A histidine on a β-strand, with hydrophobic side chains nearby, marks this site on the copper amine oxidase-like N-terminal domain-containing protein from a Clostridiales bacterium. The binder is a 90-residue minibinder. Every structure and outcome here comes from computational prediction, and none from an experiment.

Target sequence: MFNEGYALMIAHNNGETAVGLVKLPENIEKYQAGRLIRVFIDGKLLDFTDTDPIIENSRTLVPMRAVFEALGAEITWDQESMTVHGKKGETTVSLKIDDNTGYINNIPVKLDTPAKIKNSRTIVPIRFIAESFNADVEWDSSTQAVIITTK

Starting binder sequence: MDVEKVLQIFQKFLSENKEKLKELVKNEKYEEIKKLRNEIAEELKKVVGEEKGERFAKIFIESLVITFKLESIMKRKGKNYQYFSVTPLQ

In the starting model, the binder's first helix lies along target residues T17 to L21, and its third helix crosses I10, F40 and the histidine, H12. Its C-terminal strand pairs with the target backbone from Y6 to H12. Each design adds one mutation to the best binder so far, called the reference, and only improvements are carried forward.

With E71L, in the third helix, the predicted interaction with the target suffers. The glutamate rests against target H12 and hydrogen-bonds to it. The leucine variant cannot be placed reliably, so its contacts are unknown, but a purely nonpolar side chain may be a poor neighbour for the polar histidine ring.

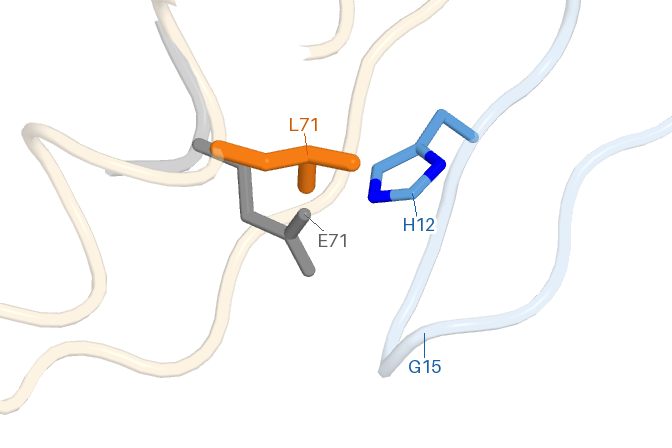
E71L laid onto the earlier design's pose, with the old side chain gray, the new one orange, and target H12 and G15 blue. In every panel, a dashed line is a polar contact in that particular model; the text follows the consensus of the predictions, so the two can differ.

The design carrying L7E, in the first helix, is predicted to bind more strongly and becomes the reference. Glutamate keeps the leucine's contacts with target G20 and L21 and adds a hydrogen bond to the L21 backbone. Binder Q11 also gains one to the backbone of target V19, while some packing shifts elsewhere. Polar groups may suit this strand because its backbone is within reach, though that need not be the cause of the gain.

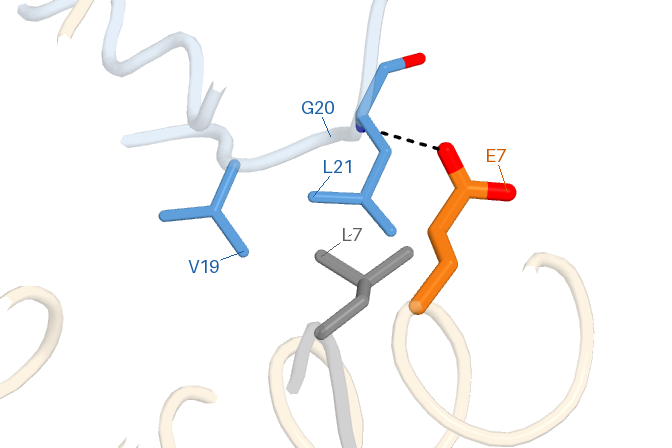
L7E beside target V19, G20 and L21.

Y81L, in the loop before the binder's strand, is expected to strengthen the complex greatly and is carried forward. Both residues lie against target H12 and F40 and share a backbone hydrogen bond with N14. The changes are next door: binder N80 gains a hydrogen bond to target N14, and binder Q82 trades contact with target N13 for backbone pairing with L45. The smaller side chain plausibly lets this stretch settle more closely against the target.

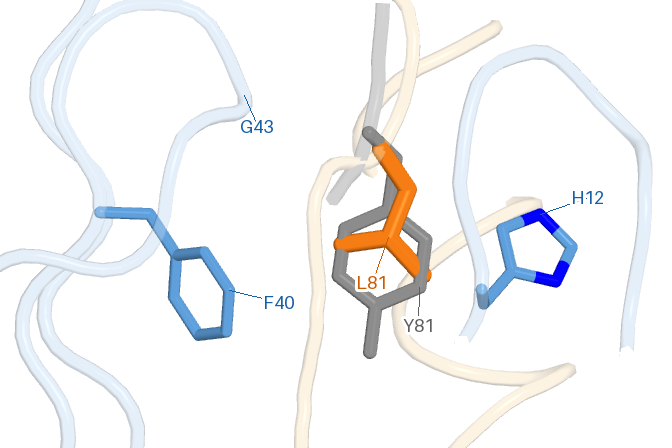
Y81L with target H12, F40 and G43.

With K79L, in the same loop, the modelled interaction benefits, and this design becomes the reference. Lysine contacts target T149 and forms a salt bridge with D42. Leucine gives these up and sits against D42 and G43, while binder Y83 gains contact with target L45. Close packing on this target loop may be worth more than a charge pair that must compete with water.

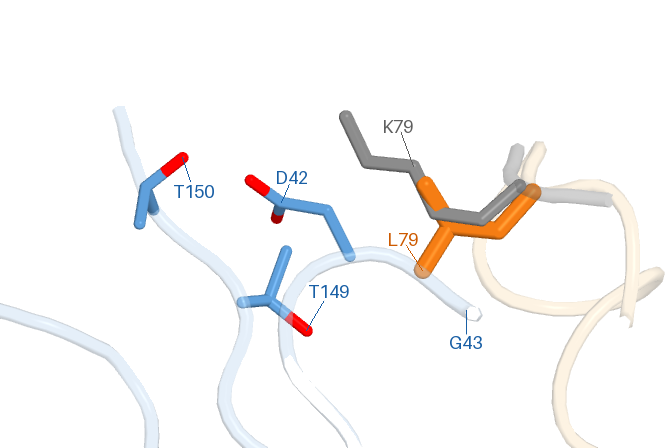
K79L near target D42, G43, T149 and T150.

The F60W design, altered in the third helix, is computed to bind about as strongly as the reference. Phenylalanine covers target L8 and V19, whereas tryptophan only grazes L8. Binder I59 and F68 pick up target L8 and T17 respectively, which may compensate for the larger ring's poorer fit.

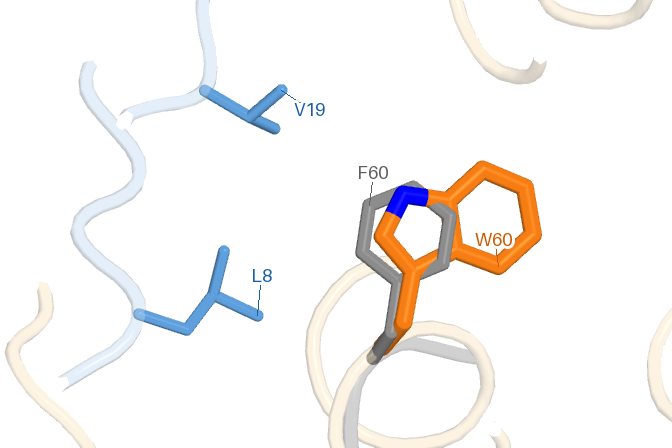
F60W with target L8 and V19.

E71Q is expected to leave the strength of the complex essentially unchanged. Glutamine stays against target H12 without the hydrogen bond, and binder R76 gains a salt bridge to target E138. Neither the charge at 71 nor that hydrogen bond appears essential. Taken with E71L, this suggests that a polar side chain of this shape is what matters.

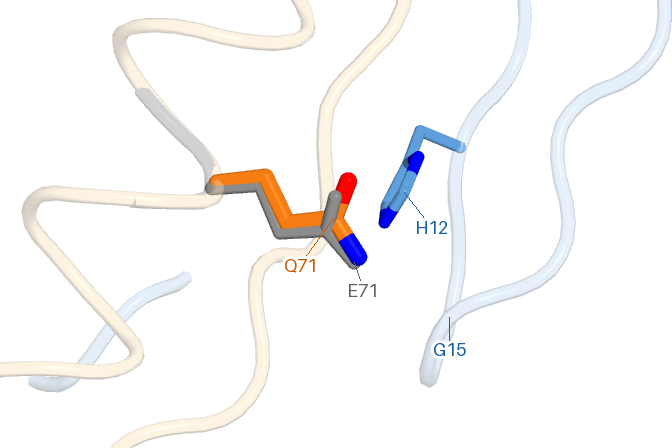
E71Q beside target H12 and G15.

With E7F, the predicted interaction is unaffected. Phenylalanine retains contact with target G20 and L21, but the hydrogen bonds from binder positions 7 and 11 disappear. New packing, including binder F10 against target V19, may make up the difference. Since an aromatic ring does as well as glutamate, hydrogen bonding is apparently not the only way to improve on leucine here.

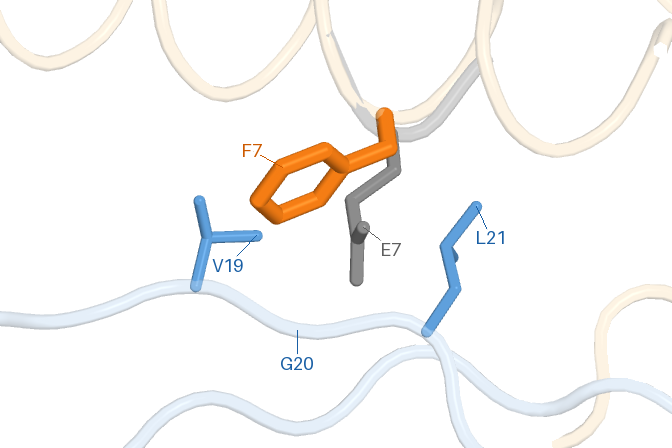
E7F alongside target V19, G20 and L21.

The V47E design is predicted to bind about as well as the reference. This second-helix position makes no lasting contact with the target as either valine or glutamate, which probably explains why the added charge matters so little.

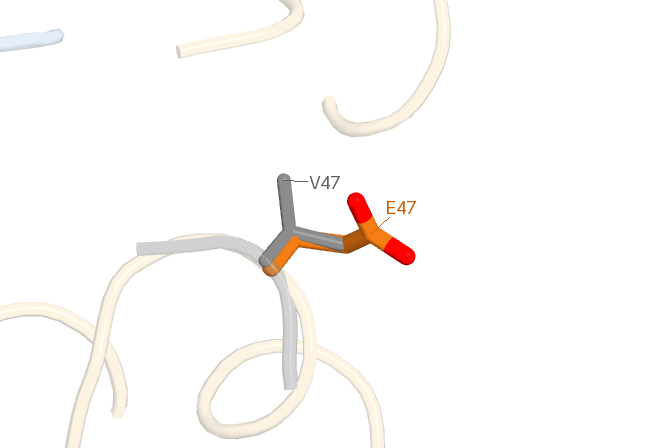
V47E, with no target residue close enough to be drawn.

V86I, in the binder's strand, is expected to leave the complex about as stable as before. Both side chains are β-branched, a shape that suits strands, and both touch target Y31. The extra carbon finds no new partner.

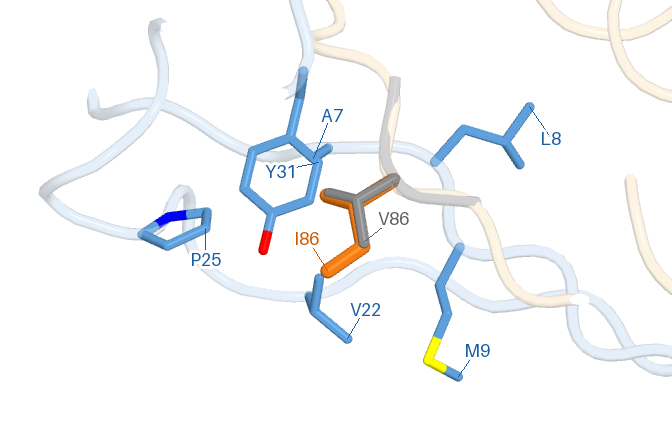
V86I among target A7, L8, M9, V22, P25 and Y31.

With I66L, in the third helix, the computed interaction holds steady. Either isomer rests on target T143, so this contact seems indifferent to where the side chain branches.

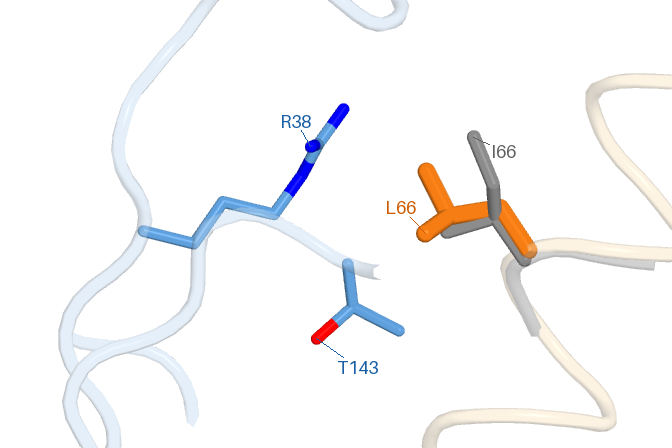
I66L near target R38 and T143.

The L64I design, changed in the same helix, roughly matches the reference in predicted binding. Contact with target I10 persists. Binder F68 gains target T17, while binder L14 and I66 lose target A18 and T143 respectively, an exchange that seems to bring no net benefit.

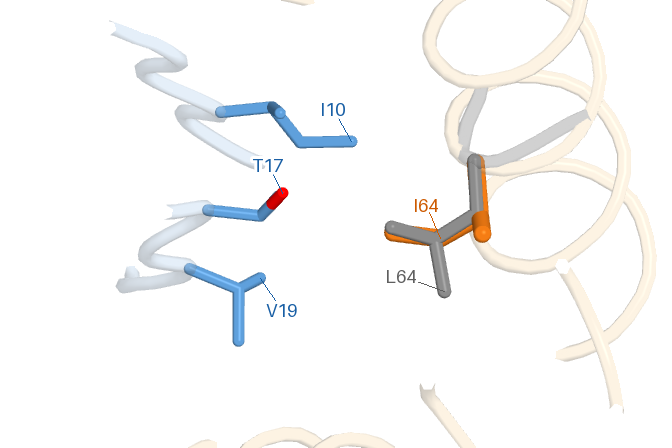
L64I with target I10, T17 and V19.

V3I, early in the first helix, is expected to make no real difference to the complex. Valine already meets the hydrophobic side chains of target Y6 and L21, and the larger isoleucine reaches the same residues.

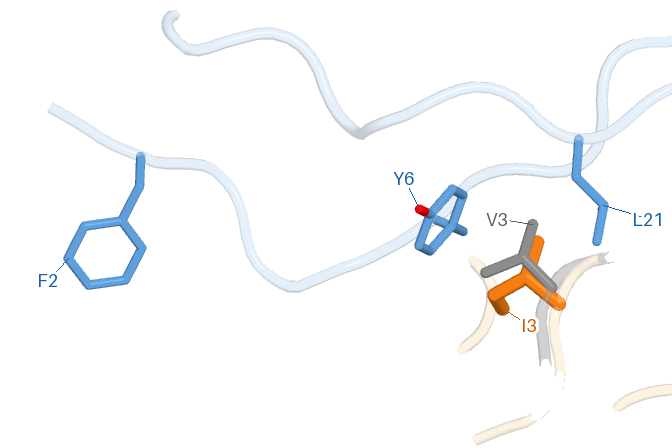
V3I beside target F2, Y6 and L21.

With L89F, just past the binder's strand, the modelled interaction stays level. The backbone hydrogen bond to target Y6 and the contact with A7 remain. The ring leaves target F2 and spreads over Y6, L8 and L21. The contacts do not explain why this broader coverage brings no gain.

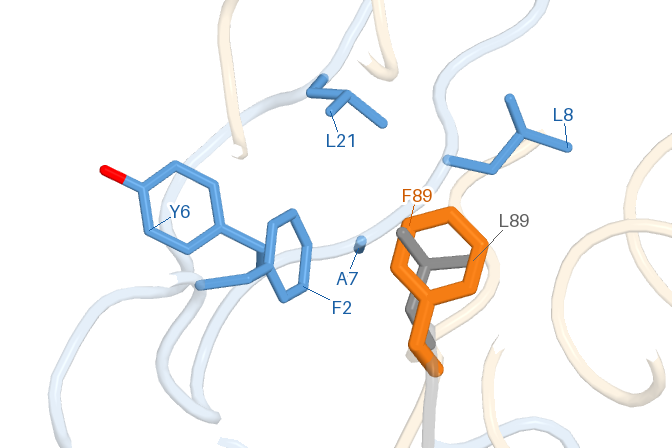
L89F among target F2, Y6, A7, L8 and L21.

The F10Y design is computed to bind about as tightly as the reference. Either ring reaches from the first helix to target L8 and L21, and the added hydroxyl makes no hydrogen bond to the target. The ring itself probably supplies what these leucines need.

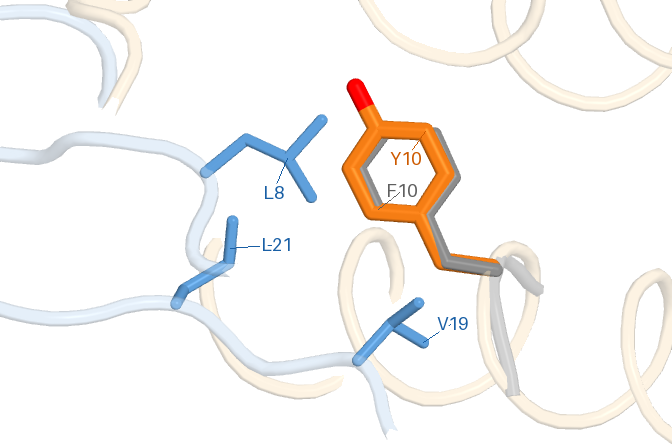
F10Y with target L8, V19 and L21.

F56A, in the third helix, is expected neither to strengthen nor to weaken the complex appreciably. Phenylalanine touches target F2, while alanine has no persistent target contact. This aromatic pairing at the target's N-terminus therefore appears dispensable.

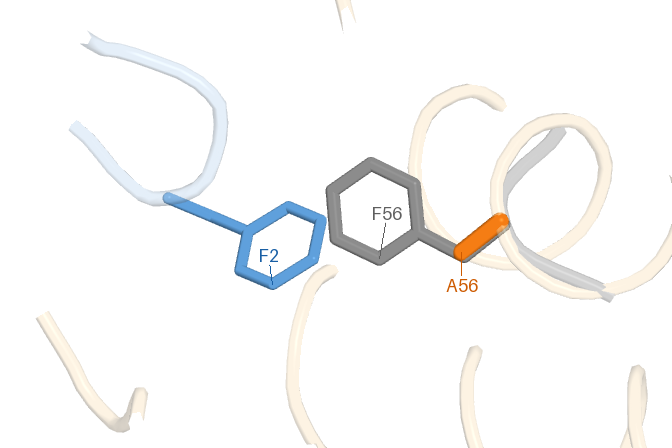
F56A near target F2.

With Q82P, at the start of the binder's strand, the predicted interaction suffers. Glutamine lies against target K44 and pairs through its backbone with G43 and L45, whereas proline only touches G43. Binder L81 also loses its backbone bond to target N14, and binder L79 its contact with G43. New polar contacts from binder R76 and N80 do not make up for this. Proline lacks an amide hydrogen and restricts the backbone, which likely disrupts both the pairing and the preceding loop.

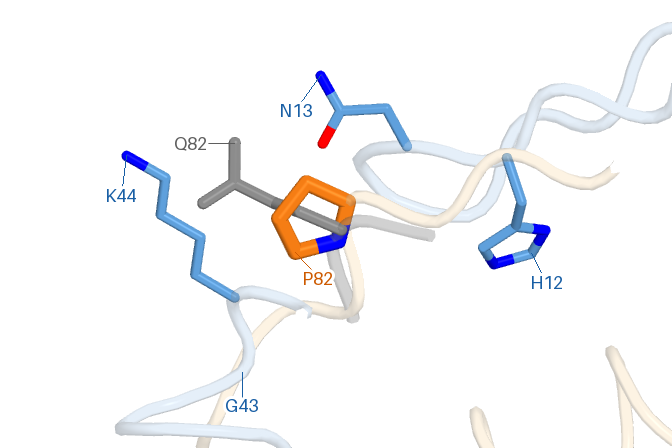
Q82P with target H12, N13, G43 and K44.

The V86Y design is predicted to bind on a par with the reference. Tyrosine keeps the valine's contact with target Y31 and extends to M9 and V22. As with isoleucine, more bulk at this strand position brings no advantage, although the added contacts might suggest one.

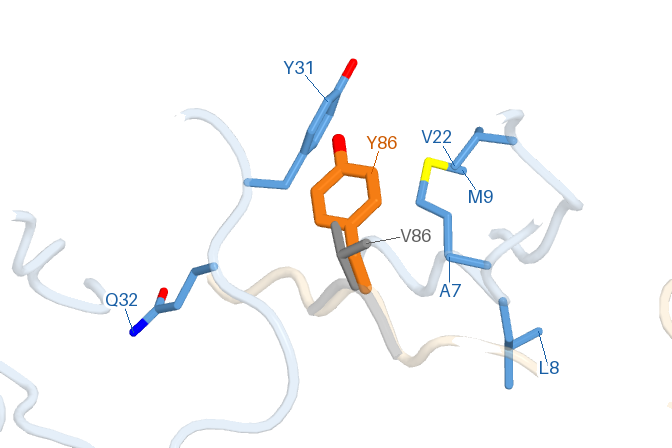
V86Y among target A7, L8, M9, V22, Y31 and Q32.

The best design combines L7E, K79L and Y81L. It is predicted to bind far more strongly than the starting binder, and its interface is modelled with confidence.

Final binder sequence: MDVEKVEQIFQKFLSENKEKLKELVKNEKYEEIKKLRNEIAEELKKVVGEEKGERFAKIFIESLVITFKLESIMKRKGLNLQYFSVTPLQ

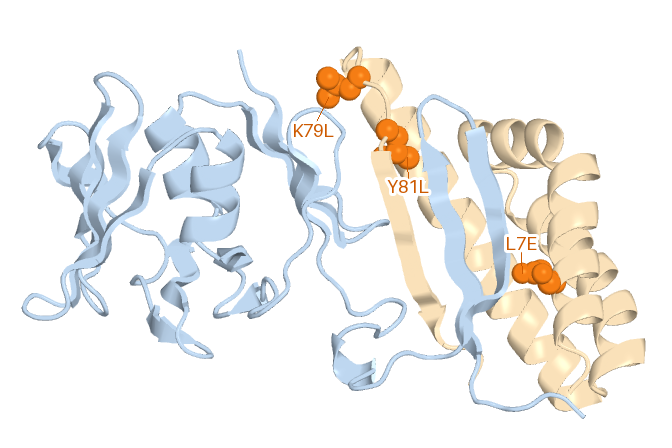
The whole final complex, with the target pale blue, the binder pale orange, and the side chains that differ from the start as orange spheres.

The predictions favor a binder that fits its loop and strand closely against target H12, F40 and the D42 to L45 loop. Leucine is preferred to tyrosine at binder position 81 and to lysine at 79. Position 82 appears to need a backbone free to hydrogen-bond with target G43 and L45. Beyond it, binder Y83, S85, T87 and L89 pair with the backbone of target H12, I10, L8 and Y6.

On the helices, the predictions favor a polar residue at binder position 71, glutamate or glutamine, beside target H12, and either glutamate or phenylalanine at 7, over target G20 and L21. Binder positions 3, 10, 60 and 64 cover the hydrophobic surface formed by target Y6, L8, I10, V19 and L21, and they accept the similar side chains tried without improving. Extra bulk at binder 86 or 89 offers no predicted gain, and 47 and 56 tolerate substantial changes. The substitutions to avoid are leucine at 71, and perhaps other nonpolar residues there, and proline at 82.